Side-chain swaps in a nanobody against a putative tRNA adenosine deaminase-associated protein

The target is a putative tRNA adenosine deaminase-associated protein from Actinomycetota.

Target sequence, possibly a single domain: MTYFAAVVTRSGHRWRTAEADLTGCESLADLGDIVGDTVGDVRLLLIEQDDEYAAIVRLDAGDDEPRAFLTDGHSADAYPLAAVVAEELTEIGTDDLADDEDAPPAHDSAPFGDAGIVADLGTDADGLLALCEHEGTLPVDVLFAVCEKAGCGEAFEELRG

Starting nanobody and first template, numbered sequentially: QVQLVESGGGSVQPGGSLRLSCVVSGYINVFQGLGWFRQVPGKGLEWVSGIHKRKGNTYYADSVKGRFTISQDNAKNTVYLQMNSLKPEDTAMYYCAALSYNLSSPSSVLYWGKGTQVTVSS

Folding the sequences together gives this model.
């Protein structure tokens, strides 16, 4: 399966963007390590796959644990990468939930995770949720809108196209 | 988007018990935890308790440890605060809150409830 992934980091007033290879990431902590190896006070991993979902993973300098957000929680049932993003957000006893074929999916299609994840970068929780529910908005457009408010929209567009 | 509705407040005598409830509606999976804050007239907002929605870890202010218990029923999208051994100093407006990453900080609150009054007096 192919995906788009980028690390977006801020040092001072400057943003840097670079494509990221998530091969071998099996946990949210592994995704956090991808951004934790970069320089910056704000560090984001932005993911988009198949026009079905986008994800944000964040681990700022000094943070002990990453935060995460999915535009579509149902994607964690269909995409291994989305399931990795959601790992700490869905940590419950699955044995109690999936005993038969008629059991509902573990996730619904609503946004999932920390809706406040980029509130300090210009997109508060209600704004992020509104982007996700807007009919006709592609998952990558959510990432672009977030990057525009944060001040890195041009760099993100040049990388993603 | 997210609504929080508290209930279960009321008046009790010292040593009594109350159970507060908070029902969450709208986007129920867009925050990291739920918690309770309280405000005593003439004093600032005080954090009381928090619960991580998915991990289930619970946290308490020192002033309520051993007396209050936070719990959740995810099937009903409801968080509870069982308050035992109530004291007059527990009198306050109690607010349910949906929290981003710091379950004890007001600055991490994404959504507030309207509050429910608890009064402890003879």
């Amino acid at each position: 399966m192919t995906y788009f992934a980028a690390v977006v980091t801020r040092s001072g007033h400057r943003w840097r963007t670079a494509e990221a290879d998530l091969t071998g990431c099996e946990s949210l902590a592994d995704l956090g390590d991808i951004v934790g190896d970069t320089v910056g006070d704000v560090r984001l991993l932005l993911i988009e796959q198949d026009d079905e979902y986008a994800a944000i993973v964040r681990l700022d300098a000094g943070d002990d644990e990453p935060r995460a957000f999915l535009t579509d929680g149902h994607s964690a049932d269909a995409y291994p990468l989305a399931a990795v993003v959601a790992e700490e957000l869905t940590e419950i006893g699955t044995d109690d939930l999936a005993d038969d074929e008629d059991a509902p999916p573990a996730h619904d299609s609503a946004p999932f995770g920390d809706a406040g994840i980029v509130a300090d970068l210009g997109t508060d929780a209600d704004g992020l949720l509104a982007l996700c529910e807007h009919e006709g908005t592609l998952p990558v457009d959510v990432l672009f809108a977030v990057c525009e408010k944060a001040g890195c929209g041009e760099a993100f567009e040049e990388l993603r196209g | 988007q997210v609504q929080l509705v508290e209930s279960g407040g009321g008046s009790v005598q010292p040593g009594g018990s109350l159970r507060l409830s908070c029902v969450v509606s709208g986007y129920i999976n867009v925050f990291q935890g739920l918690g309770w804050f309280r405000q005593v007239p003439g004093k600032g907002l005080e954090w009381v308790s928090g619960i991580h929605k998915r991990k289930g870890n619970t946290y308490y202010a020192d002033s309520v440890k051993g007396r209050f218990t936070i719990s959740q029923d995810n099937a009903k999208n409801t968080v509870y605060l069982q308050m035992n051994s109530l004291k007059p100093e527990d009198t306050a407006m109690y607010y349910c809150a949906a929290l981003s990453y710091n379950l004890s900080s007001p600055s991490s609150v994404l959504y507030w409830g309207k509050g429910t009054q608890v009064t402890v007096s003879s």

Every structure and every effect on binding described here comes from computation, not from experiment.

Mutant 1. The predicted effect of V30G on binding is strongly detrimental. In the template, Val30 of CDR1 rests against the target's Pro111, Ala115 and Leu129, and forms a backbone hydrogen bond with Ala115. With glycine, the complex cannot be modelled reliably. The swap probably both vacates a hydrophobic site and loosens the loop.

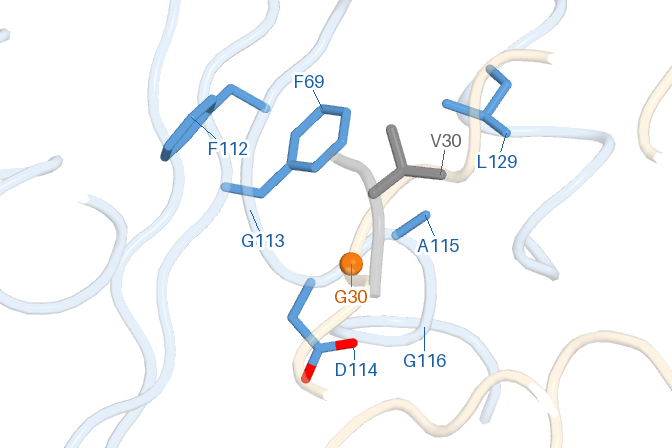
V30G laid onto the template's pose near target Ala115 and Leu129, with the old side chain gray, the new one orange and target residues blue. The close-ups each come from a single predicted structure, whose polar contacts are dashed; the text goes by what most predictions agree on, which may be fewer bonds.

Mutant 2. F31N, assessed against the target, shows a large predicted loss in affinity. Phe31 of CDR1 engages the target only through a backbone hydrogen bond to Gly113, and the mutant has no dependable pose. Asparagine could make the same bond, so the contacts leave the loss unexplained.

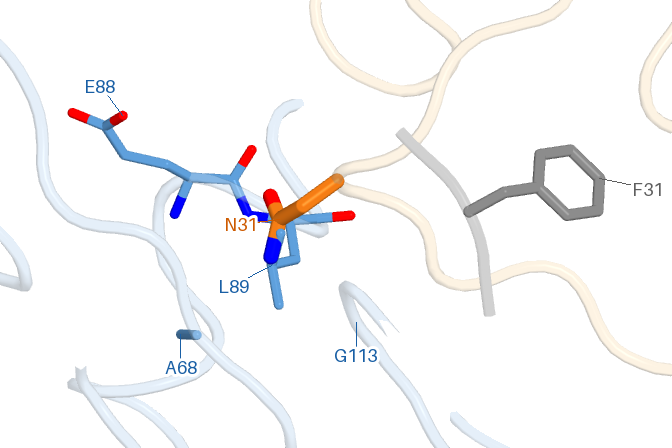
F31N laid onto the template's pose, near target Ala68, Glu88, Leu89 and Gly113.

Mutant 3. Y27A with Y101E is a probable impairment. Tyr27 of CDR1 lies against the target's Ala110, Pro111, Leu129 and Glu133, hydrogen-bonding to the last, while Tyr101 of CDR3 leans on target Arg67. Glutamate might complement that arginine, but no trustworthy pose emerges. Tyr27 has more contacts to lose, though this mutant cannot separate the two swaps.

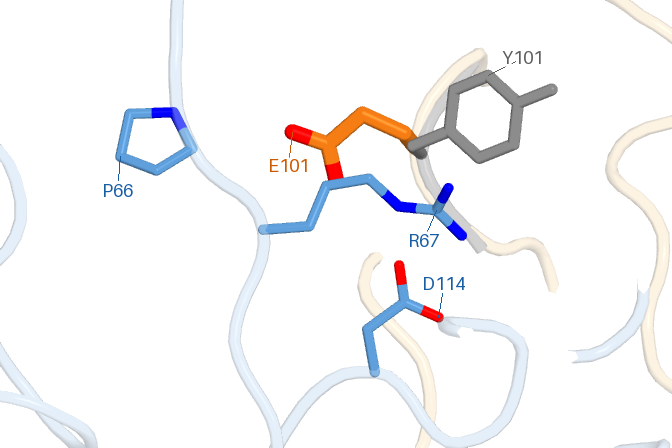
Y101E beside target Pro66, Arg67 and Asp114.

Mutant 4. Y27F with Y111G is worth a look because it is predicted to impair binding severely. Phenylalanine lacks the hydroxyl suited to bonding with target Glu133. Glycine removes the whole side chain of CDR3's Tyr111, which touches and hydrogen-bonds to target Asp126. The mutant's placement is uncertain, and either swap could be responsible.

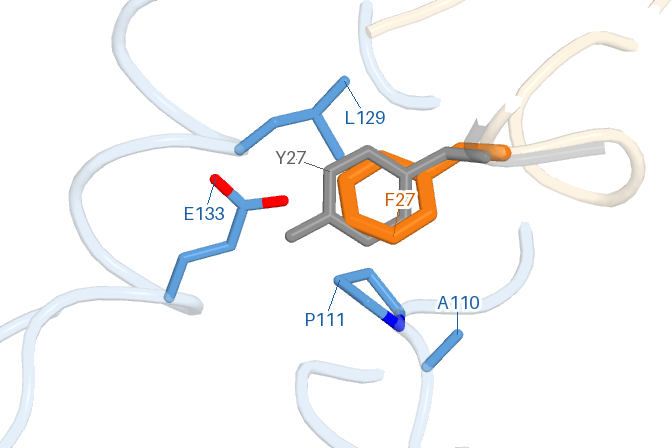
Y27F among target Ala110, Pro111, Leu129 and Glu133.

Mutant 5. The computed effect of Y111W is favorable. Where tyrosine meets only the target's Asp126, tryptophan keeps a hydrogen bond to that residue and settles against Ala125 and Leu129. The larger ring probably covers more of the nonpolar face of this helix while still offering a hydrogen-bond donor. This mutant becomes the template.

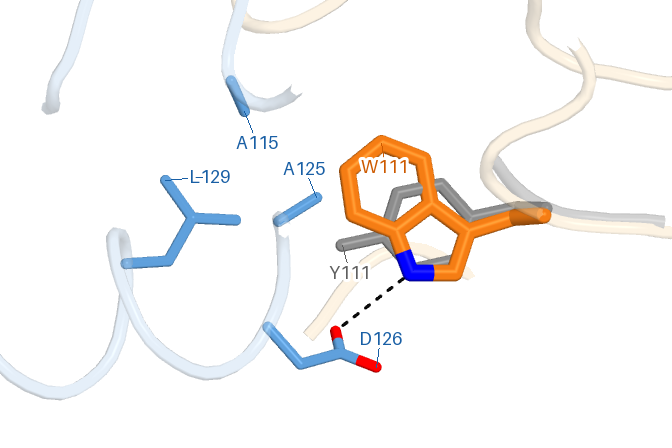
Y111W beside target Ala115, Ala125, Asp126 and Leu129.

Mutant 6. R54F shows a predicted gain in affinity. Arg54 of CDR2 touches the target's Leu89 and Phe112 in the starting design, but has no consistent partner in the current template. Phenylalanine nestles against Leu89, Thr90 and Phe112. This largely hydrophobic patch seems to suit a rigid ring better than a flexible, charged chain. The template now carries R54F and Y111W.

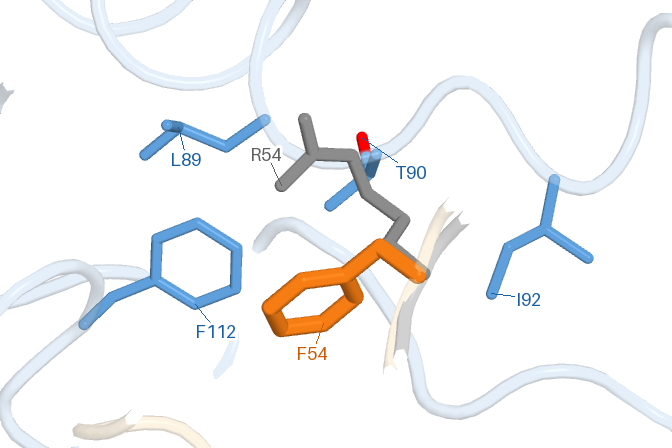
R54F near target Leu89, Thr90, Ile92 and Phe112, with the old binder laid onto the new pose.

Mutant 7. F31L is a probable impairment, and a large one. Leucine preserves the backbone bond to target Gly113, although the binder's Phe54 loses contact with target Thr90. These small changes hardly account for the outcome. Since both asparagine and leucine fall short, the ring of Phe31 may help shape the binder's own loops.

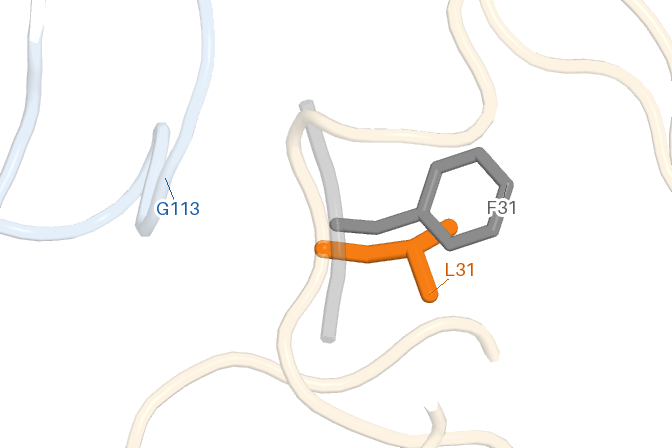
F31L beside target Gly113.

Mutant 8. F31Q merits attention because it sharply weakens modelled binding. The template's backbone bond to target Gly113 cannot be followed in the mutant, which yields no reliable pose. Polar and aliphatic replacements alike fare badly, supporting the inference that the aromatic ring has a structural role.

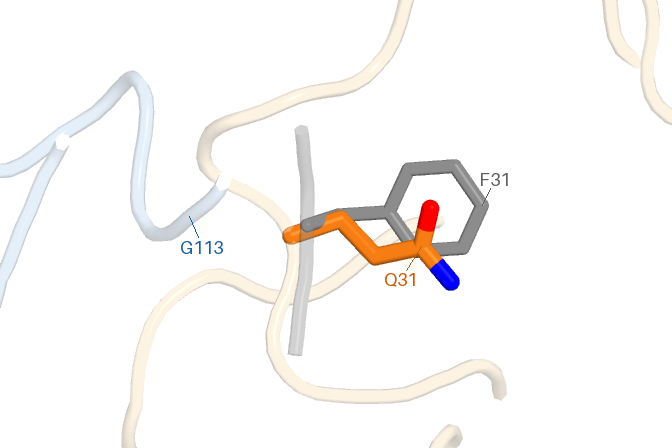
F31Q laid onto the template's pose, beside target Gly113.

Mutant 9. The predicted effect of F54Y with Y101F is neutral. Tyr54 stays on the target's Phe112 but exchanges Leu89 and Thr90 for Glu88 and Ile92. Phe101 leans on target Arg67 just as tyrosine does. Neither hydroxyl appears decisive, although opposing effects could cancel. The template is unchanged.

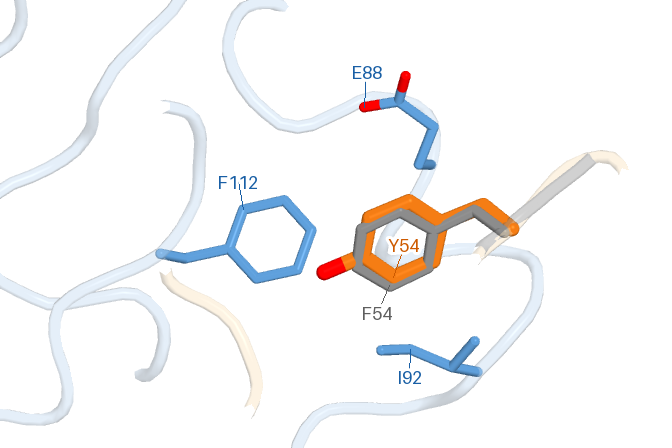
F54Y near target Glu88, Ile92 and Phe112, with the old binder laid onto the new pose.

Mutant 10. N29S shows a loss in computed affinity. Like asparagine, serine at this CDR1 position touches the target's Phe112 and bonds to Gly113 backbone to backbone. Elsewhere, the binder's Phe54 slips off target Thr90. The shorter side chain may fit less snugly, but the contacts offer little explanation.

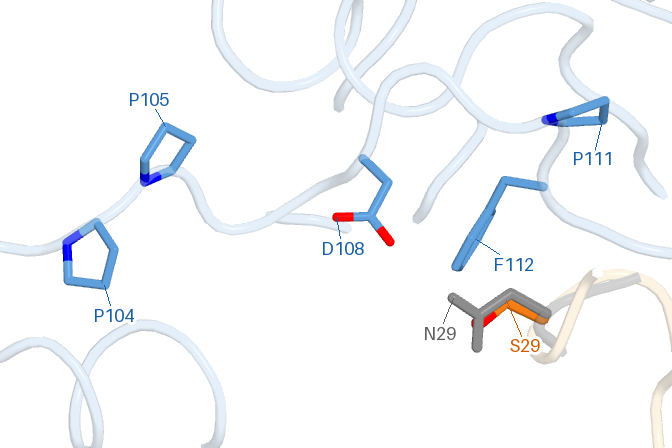
N29S near target Pro104, Pro105, Asp108, Pro111 and Phe112.

Mutant 11. Y27K is a probable impairment. Lysine forms a salt bridge with the target's Glu133, but gives up tyrosine's contacts with Ala110, Pro111 and Leu129. The binder's Phe54 also parts from target Phe112. An ion pair apparently cannot repay the loss of the ring's broad nonpolar contact.

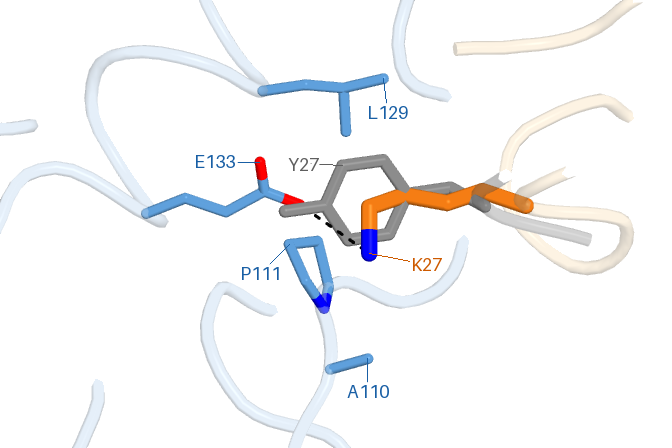
Y27K among target Ala110, Pro111, Leu129 and Glu133.

Mutant 12. L110Q is instructive because it is expected to weaken binding. Glutamine occupies the same place as Leu110 of CDR3, against the target's Gly116 and Ala125, and the binder's Trp111 even gains packing against target Asp126. The likely cost is chemical: a polar amide sits on a surface better matched by hydrocarbon.

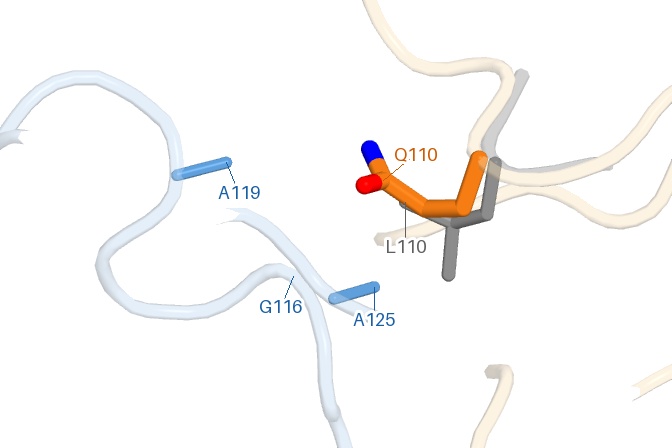
L110Q near target Gly116, Ala119 and Ala125.

Mutant 13. The modelled effect of Y101S is neutral. Tyrosine rests on target Arg67, whereas serine only grazes it, so this contact appears to contribute little. That points to Y27A as the likelier cause of the loss in mutant 3, although glutamate at 101 is never tested alone. The template keeps Tyr101.

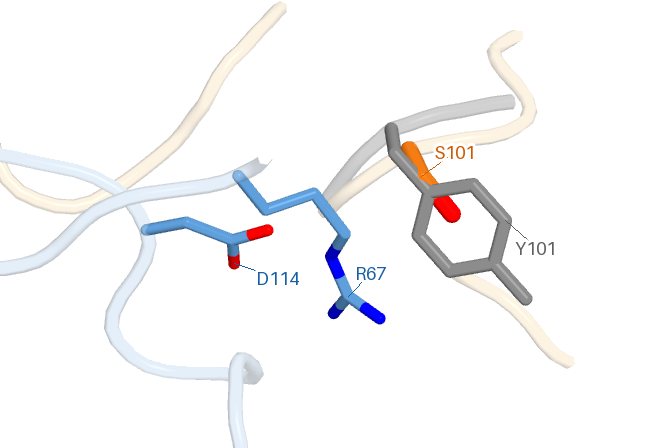
Y101S beside target Arg67 and Asp114.

Mutant 14. Y27D shows a steep drop in predicted affinity. Aspartate loses the ring's contacts with the target's Ala110, Pro111 and Leu129, and replaces the hydrogen bond to Glu133 with a nearby like charge. The binder's Phe54 also leaves target Thr90. Repulsion added to lost packing plausibly explains why aspartate fares worse than lysine.

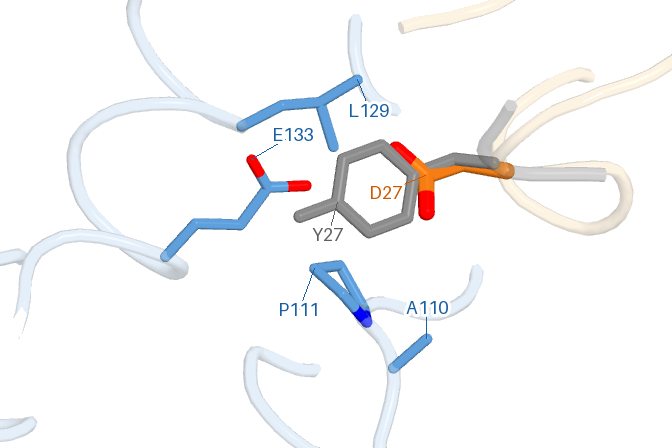
Y27D among target Ala110, Pro111, Leu129 and Glu133.

Mutant 15. S100P is a probable impairment, and a severe one. Ser100 of CDR3 hydrogen-bonds to target Asp114, which proline scarcely reaches. The binder's Gln32 also loses Asp114, its Lys55 loses a salt bridge to target Glu65, and its Leu110 loses target Ala125. Proline has no donor and constrains the backbone, so it probably both breaks the bond and shifts the loops.

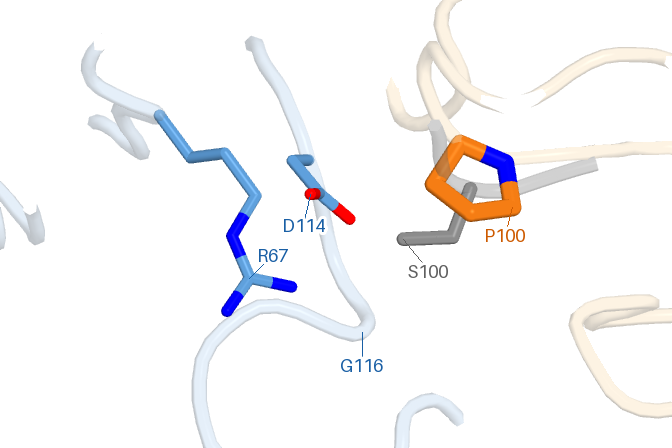
S100P near target Arg67, Asp114 and Gly116.

Mutant 16. Q32V with K53H is worth a look because it improves predicted binding. Gln32 of CDR1 touches the target's Asp114 and hydrogen-bonds to the backbone of Gly113, and valine retains only the Asp114 contact. At position 53 in CDR2, neither lysine nor histidine holds a lasting contact with the target. The contacts do not explain the gain, and neither swap can be credited alone. Both enter the template.

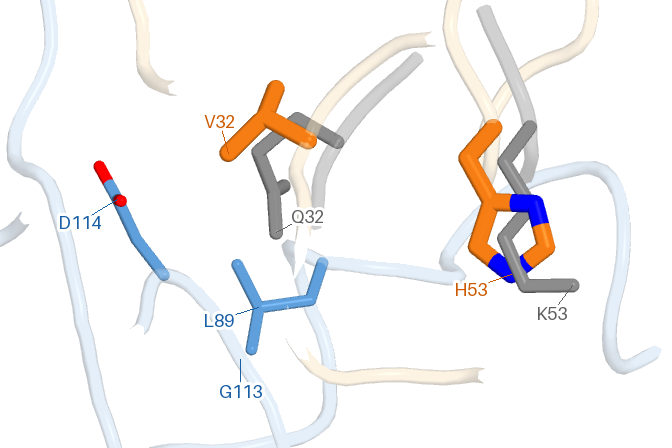
Q32V and K53H, with target Leu89, Gly113 and Asp114.

Mutant 16 is the best design overall, carrying Q32V, K53H, R54F and Y111W. Its interface is modelled with confidence, and its predicted binding is far better than that of the starting nanobody.

Final sequence: QVQLVESGGGSVQPGGSLRLSCVVSGYINVFVGLGWFRQVPGKGLEWVSGIHHFKGNTYYADSVKGRFTISQDNAKNTVYLQMNSLKPEDTAMYYCAALSYNLSSPSSVLWWGKGTQVTVSS

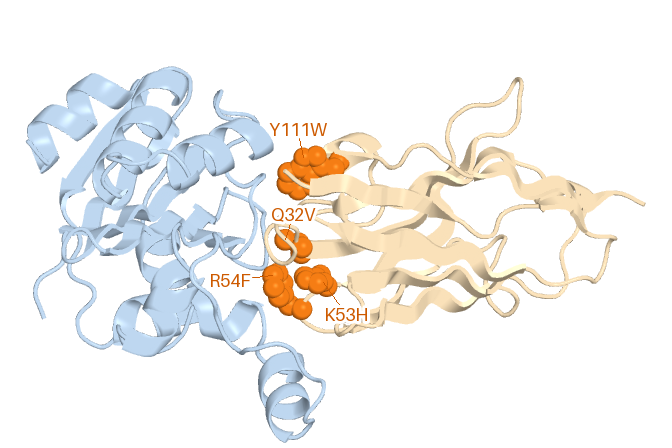
The final complex, with the target pale blue, the binder pale orange and the side chains that differ from the start as orange spheres.

The predictions favor a binder that lays CDR1 along the target loop from Ala110 to Ala115, with backbone hydrogen bonds from binder positions 29, 30 and 31. They favor tyrosine at 27 to span the target's Pro111, Leu129 and Glu133, and hydrophobic valine at 30. Asn29 and Phe31 are also preferred, for reasons the contacts do not settle.

On either side, the models reward nonpolar coverage: an aromatic ring at binder position 54 against target Phe112, and Leu110 and Trp111 against the helix bearing target Ala125 and Leu129. Hydrogen bonds from Ser100 and Trp111 satisfy the target's Asp114 and Asp126. Position 101 appears tolerant, while Val32 and His53 are supported only as a pair.

The predictions argue against charge at binder position 27, especially negative charge, and against glycine at 30, a nonaromatic residue at 31, proline at 100 and a polar amide at 110.